Biochemist: Which surface does the nanobody cover on this DUF306 domain-containing protein from Leptomonas?

Structural biologist: Mostly β-strands, plus a loop. The structures are computed, and every binding change is a model's prediction for that variant rather than a measurement.

Biochemist: The target sequence is MKMSILFDKYNVEEFDSAPFTEHATVVFTKGEIGMMGLHAKVANVMSGDLHDQNHVLKGLVISTMMYGTETQMELERALSHGCDSGMAYKLRGGKVTLTTDSHTIVLTPQ

The starting nanobody, numbered sequentially, is QVQLVESGGGLVQPGRSLRLSCAASGYNFSGFIMAWYRQAPGKQRELVASILDPSFISYADSVKGRFTISRDNGKNTVYLQMNSLKPEDTAVYYCNVFPRDYWGQGTQVTVSS

A model of the two together, with the target as the first chain:
């Protein structure tokens, strides 16, 4: 299964098995060879290059410096730490589930 | 080898408009976030607007409703349409490929009576 199946725009539907009620977007784009771009808009704009190793995405994500609601900031921290430590992904029923050491994030296509 | 060149700055009266352009070369930046930052004298550089595509755009609160970011991927160029300019918008405006350390030299925008 190729990494390119993730290239799309998504809304964050769930965070830790609860509906995510703020508007948040995650986009995966084609990057340089062997890499994928992650771009997120929560309170901040976040961007980084990720590589895929055994269905785990990993890479450094950089964020702008704005304050959001606590709910938004929790999601941003989960994405940033998840990318740094590794995020497993599964594609099921058109939804992408990202799983980190501490969190689960469910993405639905826009 | 990557080069970003801003243009379109100038001196204008409050309430007028300017359009900034940033021409990128050395790489095709489709699929990357392009951003405009600004820095006024004695202040830190701040994000003004960013764009991945028309459905992924962000603005600083201070410019929402007045500024519009857009891009033309065929020309590898990003634009900032600045309407209803205020003295507070006076700054050097920089183009950036967020979050990389690719910056232009900046273009001065001065809004003054």

Design F32L changes a CDR1 residue with no steady target contact. Does it matter?

Structural biologist: Predicted binding is essentially unchanged. Leu32 grazes target His39, and the binder gains a hydrogen bond from Tyr27 while losing one from Gly31, perhaps an even trade. The start remains the running best.

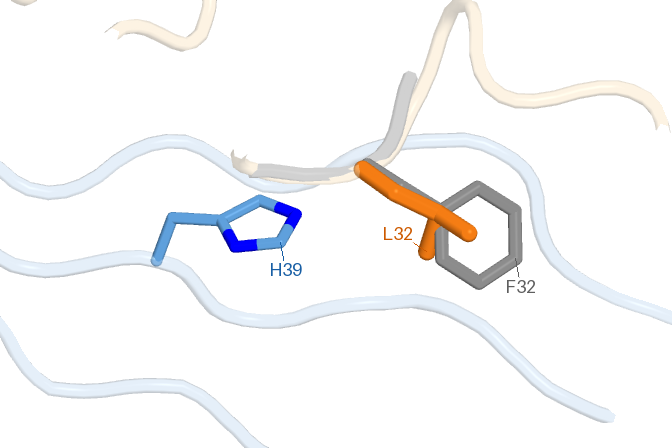
F32L near His39, with the old side chain gray, the new one orange and target residues blue. Dashes in these pictures mark polar contacts in a single prediction; a bond that most other predictions lack is treated as absent in the text.

Biochemist: In CDR2, Phe56 lies against target Thr25, Val27, His39, Ala40 and Lys41. What about F56V?

Structural biologist: It ranks far worse, and the model cannot place the binder reliably. Valine is hydrophobic too, but probably too short to cover that patch.

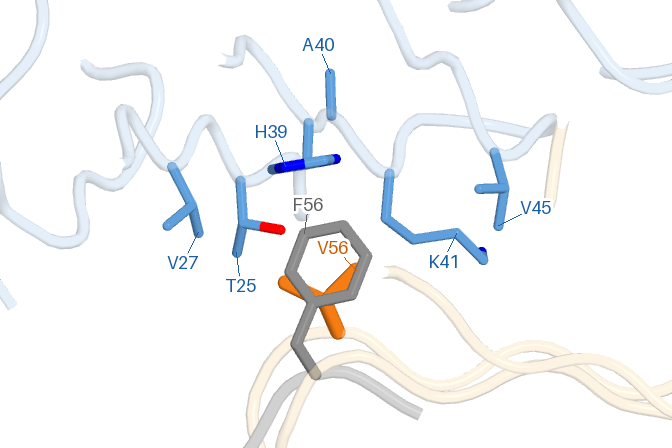
F56V with target Thr25, Val27, His39, Ala40 and Lys41.

Biochemist: L52G/F56H changes that ring along with CDR2's Leu52, which rests on target Val27 and His39.

Structural biologist: Predicted affinity decreases sharply, leaving no trustworthy complex. Glycine removes a side chain and histidine is smaller and more polar than phenylalanine, so either could undo the packing.

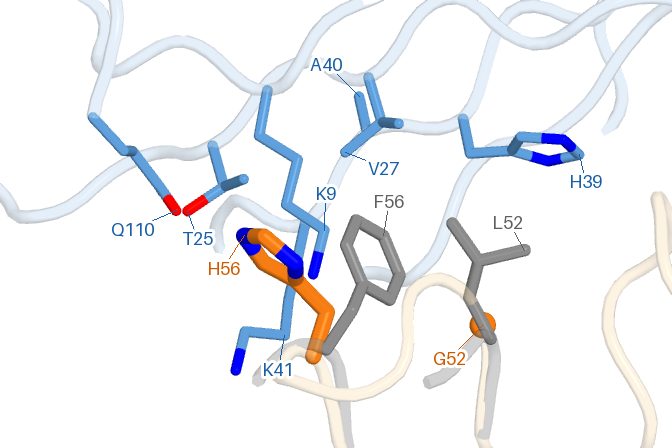
L52G/F56H overlaid on the earlier pose, near target Val27, His39 and Lys41.

Biochemist: And S50T/F98P? Ser50 in CDR2 brushes target Val45, while Phe98 in CDR3 contacts Val45, Ser47, Ile62, Ser63 and Thr64.

Structural biologist: The pair is computed to be highly unfavorable, with the binding mode uncertain. I suspect proline, which removes the aromatic ring and constrains the backbone, but the mutations aren't separated.

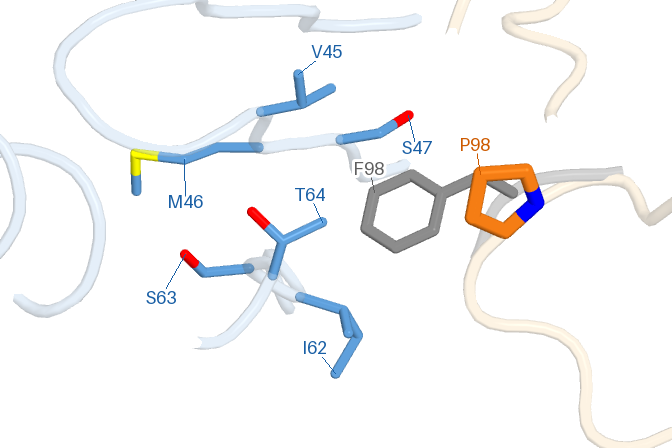
F98P overlaid on the earlier pose, near target Val45, Ser47 and Ile62.

Biochemist: F56Y/F98Q alters both phenylalanines, on the target's Val27 and Ile62 patches respectively.

Structural biologist: By the model, it is much less likely to bind, and no clear pose emerges. Both mutations add polar groups that may be costly to bury, though this says little about tyrosine alone.

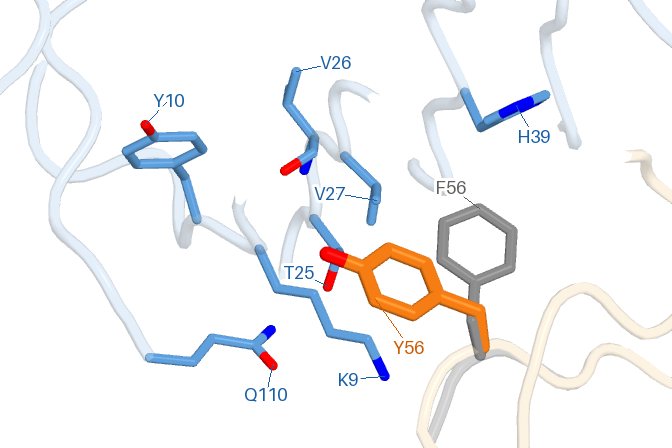
F56Y overlaid on the earlier pose, near target Thr25, Val27 and His39.

Biochemist: What about Y27E/F98S? CDR1's Tyr27 just reaches target Glu32, and Phe98 covers the Ile62 patch.

Structural biologist: Predicted binding is greatly reduced. Glu27 has no steady partner, and Ser98 only skims target His39, Ser47 and Ile62, although binder Pro99 picks up target Gly48. Losing the ring's broad contact is the likelier cause.

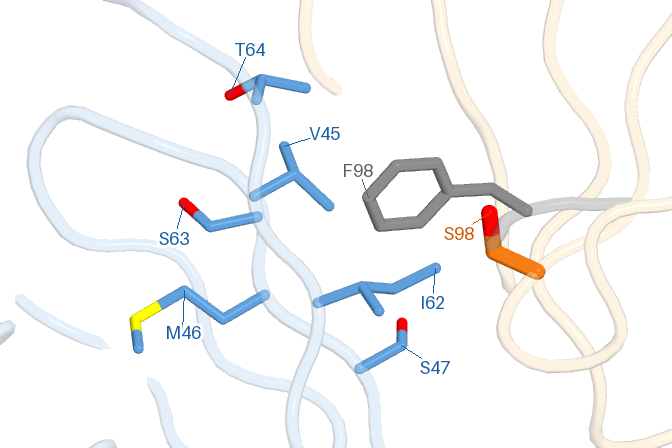
F98S with target Val45, Ser47, Ile62, Ser63 and Thr64.

Biochemist: In I33L/I57T, CDR1's Ile33 starts against target His39, and CDR2's Ile57 makes a backbone hydrogen bond to target Lys41.

Structural biologist: This ranks better and becomes the running best. Leu33 settles on target Val45, which Phe98 gives up, and Thr57 keeps the backbone bond. Leucine's different branching may fit better, but neither mutation can be credited alone.

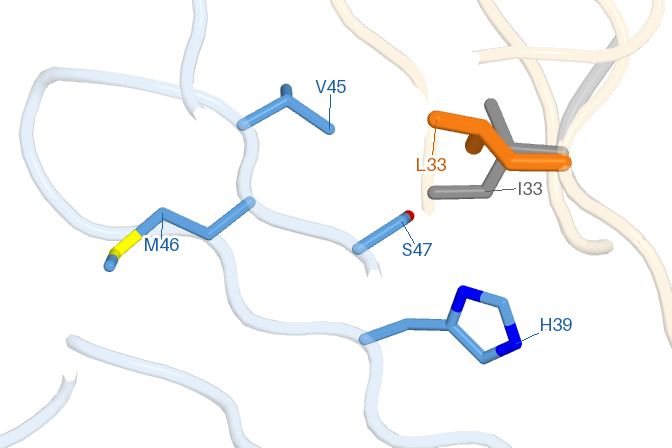
I33L with target His39, Val45 and Ser47.

Biochemist: On that background, what does G31T do? The backbone of CDR1's Gly31 hydrogen-bonds to target Thr29 and His39.

Structural biologist: The ranking hardly moves. Thr31 leans on target Thr29 in place of those bonds, so packing may compensate for them. Glycine stays.

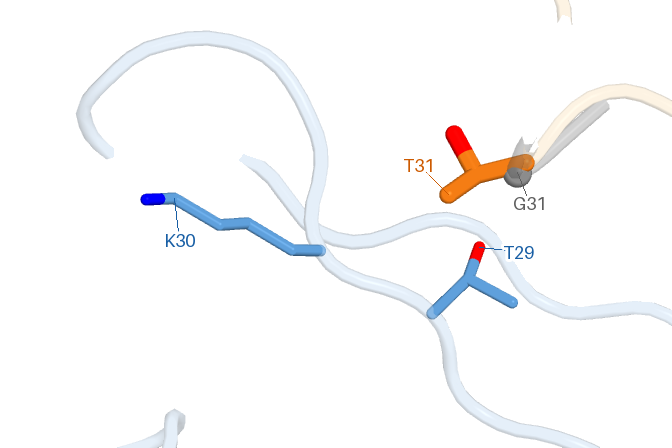
G31T with target Thr29 and Lys30.

Biochemist: P99G changes the CDR3 proline that now sits against target Ile62.

Structural biologist: Predicted affinity increases, making this the running best. Gly99 scarcely reaches Ile62, binder Leu33 shifts from target Val45 to Ser47, and framework Leu47 leaves target Thr64. Those contacts don't explain the gain; a freer backbone may let CDR3 settle better.

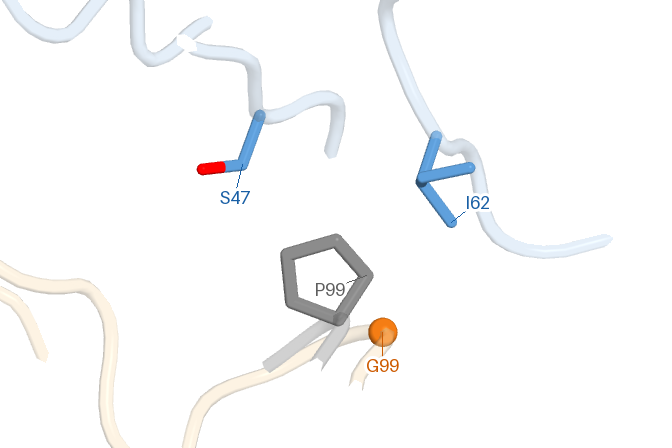
P99G with target Ser47 and Ile62.

Biochemist: How does Y27D fare, replacing the tyrosine that brushes target Glu32?

Structural biologist: It is computed to be favorable and joins the running best. Asp27 has no steady contact, but neighboring Asn28 gains a hydrogen bond to the backbone of target Gly31. The benefit may be indirect, through the shape of CDR1.

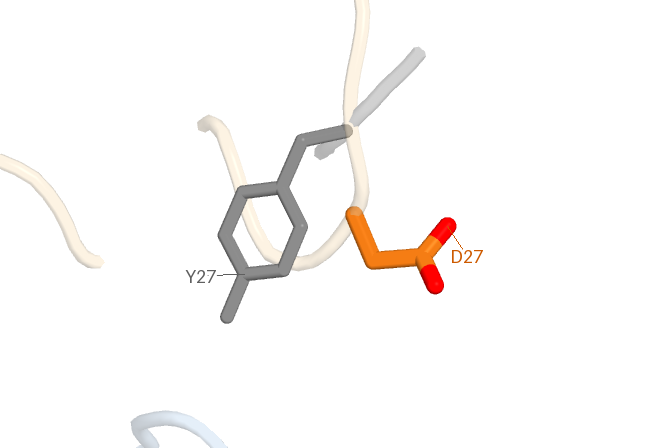
Y27D, with the old binder overlaid on the new pose and no target residue close enough to draw.

Biochemist: Binder Phe32 still lacks a steady partner. What about F32Y?

Structural biologist: The design ranks about level, so phenylalanine stays. Tyr32 hydrogen-bonds to target Glu32, but such a bond may merely replace one to water.

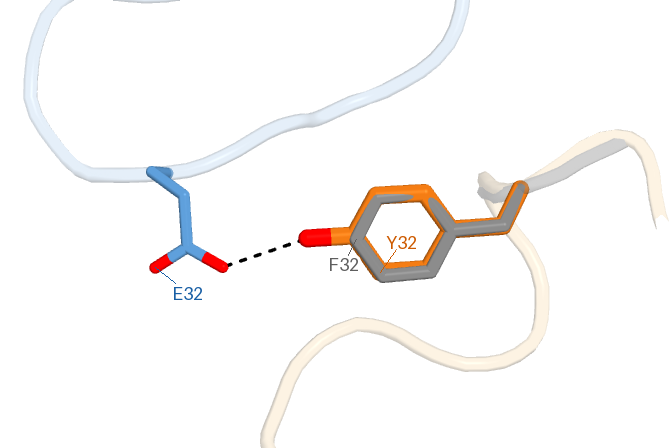
F32Y with target Glu32.

Biochemist: T57V swaps hydroxyl for methyl where the binder's backbone bonds to target Lys41.

Structural biologist: Predicted affinity holds steady, and threonine is retained. Val57 makes the same bond, as isoleucine did, which suggests the main chain does the work here.

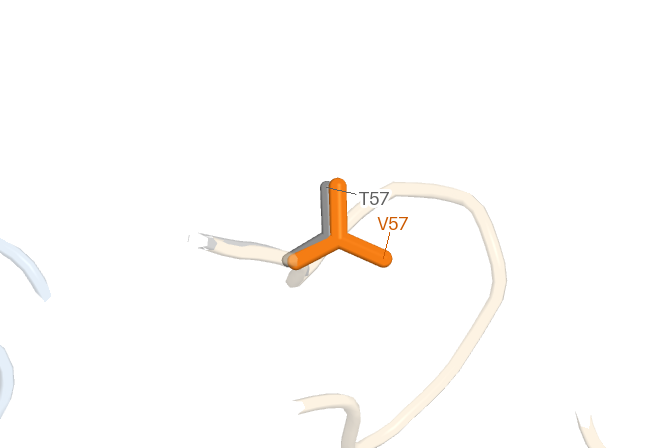
T57V, with no target residue close enough to draw.

Biochemist: And G99S, where glycine only grazes target Ile62?

Structural biologist: It ranks worse, even though Ser99 packs against Ile62. Both serine and proline touch more and trail glycine, so backbone freedom or lack of bulk may matter more than that contact.

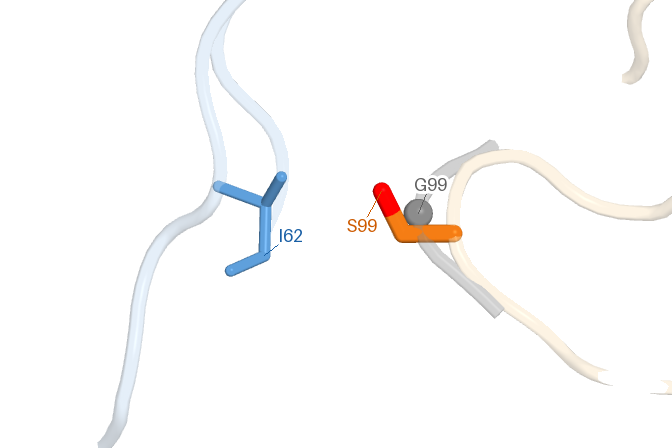
G99S with target Ile62.

Biochemist: D53G/F98Y involves CDR2's Asp53, salt-bridged to target Lys9, and Phe98, now on target Ser47, Ile62, Ser63 and Thr64.

Structural biologist: Predicted binding is severely reduced, with no dependable placement of the binder. Glycine cannot form the salt bridge, and tyrosine's hydroxyl might crowd the loop patch. Either or both could be responsible.

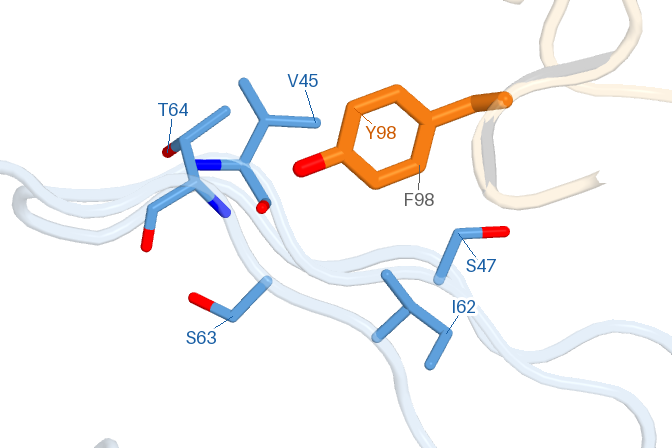
F98Y overlaid on the earlier pose, near target Ser47, Ile62, Ser63 and Thr64.

Biochemist: N28Q lengthens the CDR1 side chain that bonds to the backbone of target Gly31.

Structural biologist: The model sees little difference. Gln28 rests on target Lys30 instead, so this edge apparently accepts either contact. Asparagine remains.

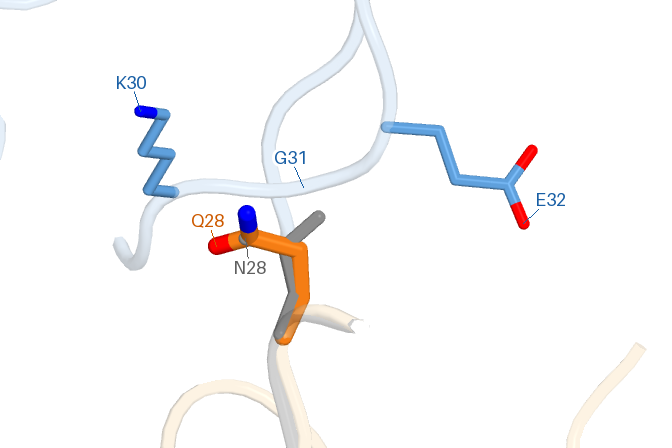
N28Q with target Lys30, Gly31 and Glu32.

Biochemist: Binder Leu52 now covers target Val27, Thr29 and His39. What does L52S do?

Structural biologist: Predicted affinity decreases steeply, and the pose becomes unreliable. Small, polar serine probably leaves that surface uncovered. This single mutation shows that position 52 matters in its own right.

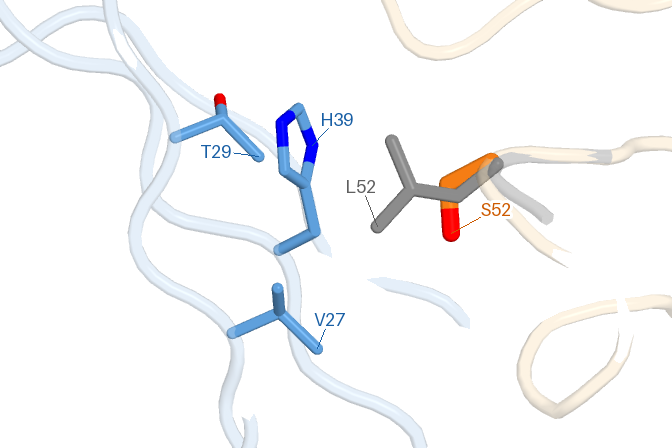
L52S overlaid on the earlier pose, near target Val27, Thr29 and His39.

Biochemist: And R100Q, at the CDR3 arginine that forms a salt bridge with target Asp49?

Structural biologist: It is less likely to bind, by the model. Gln100 finds no steady partner, and binder Asn28 also loses its hydrogen bond. A neutral amide seems a poor substitute for the charge pair.

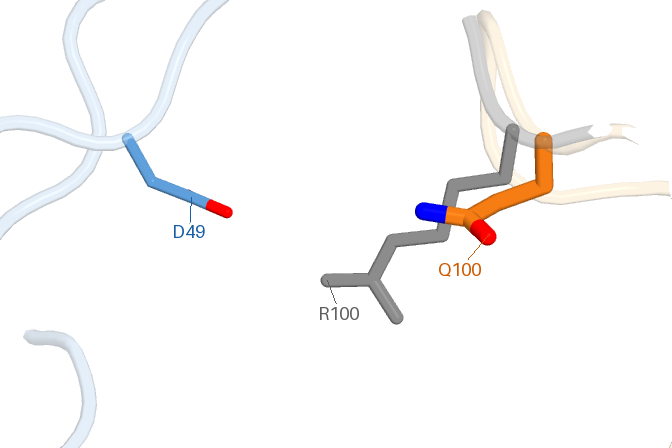
R100Q with target Asp49.

Biochemist: F56R puts arginine where the ring spans target Thr25, Val27, His39, Ala40 and Lys41.

Structural biologist: That is computed to be very unfavorable. The binder adopts a different pose, with Arg56 close to the likewise positive target Lys41. Lost ring packing and charge repulsion probably both contribute.

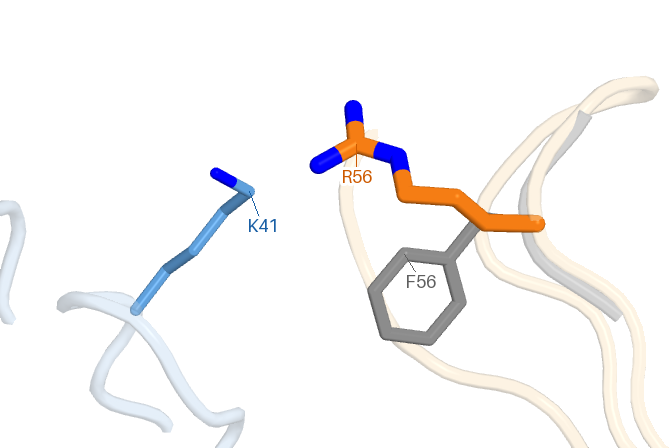
F56R near target Lys41, with the old binder overlaid on the new pose.

Biochemist: What about S55E? Ser55 in CDR2 hydrogen-bonds to target Lys9.

Structural biologist: Predicted binding stays about the same, so serine is kept. Glu55 makes only glancing contact with Lys9, perhaps because binder Asp53 already pairs with that charge.

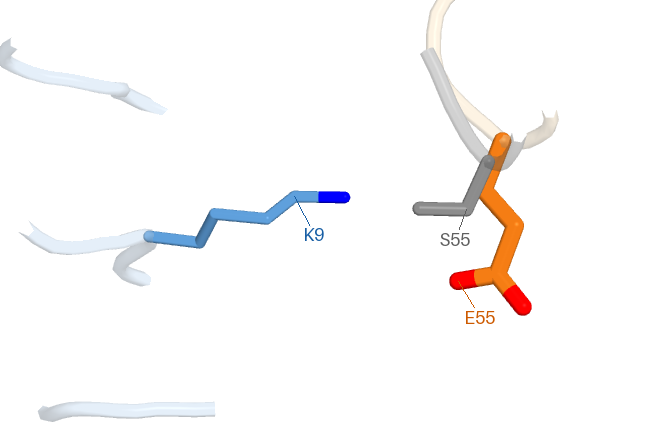
S55E with target Lys9.

Biochemist: Which design is best overall?

Structural biologist: Y27D/I33L/I57T/P99G, which ranks far better than the start and has a confidently predicted interface. Its sequence is QVQLVESGGGLVQPGRSLRLSCAASGDNFSGFLMAWYRQAPGKQRELVASILDPSFTSYADSVKGRFTISRDNGKNTVYLQMNSLKPEDTAVYYCNVFGRDYWGQGTQVTVSS

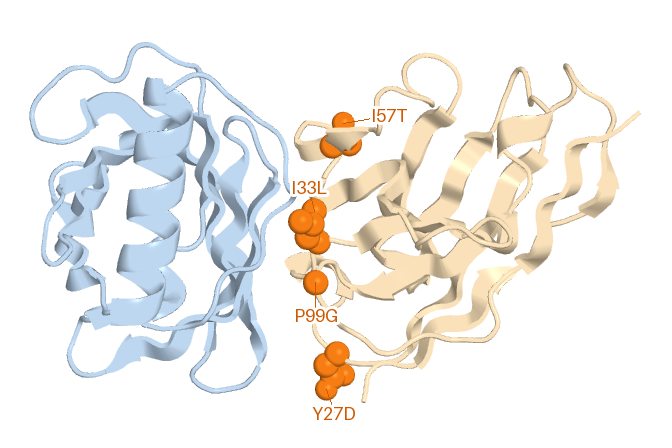
The final complex, with the target pale blue, the binder pale orange and mutated side chains as orange spheres.

Biochemist: So what does this target want from a binder?

Structural biologist: The predictions favor hydrophobic packing on two patches. Binder Leu52 and Phe56 cover the strands around target Val27 and His39, while Phe98 covers Ser47 and the loop from Ile62 to Thr64. Position 98 was only changed alongside other mutations, so the case for it is less direct.

They also favor keeping two salt bridges: binder Arg100 with target Asp49 and, less certainly, binder Asp53 with target Lys9. Glycine is preferred at binder position 99, as are aspartate at 27 and the Leu33/Thr57 pair. Binder positions 28, 31, 32, 55 and 57 tolerate the substitutions tried.

The changes to avoid are small or polar replacements for the three hydrophobic anchors, a positive charge beside target Lys41, and neutralizing binder Arg100. An added contact alone doesn't guarantee better predicted binding.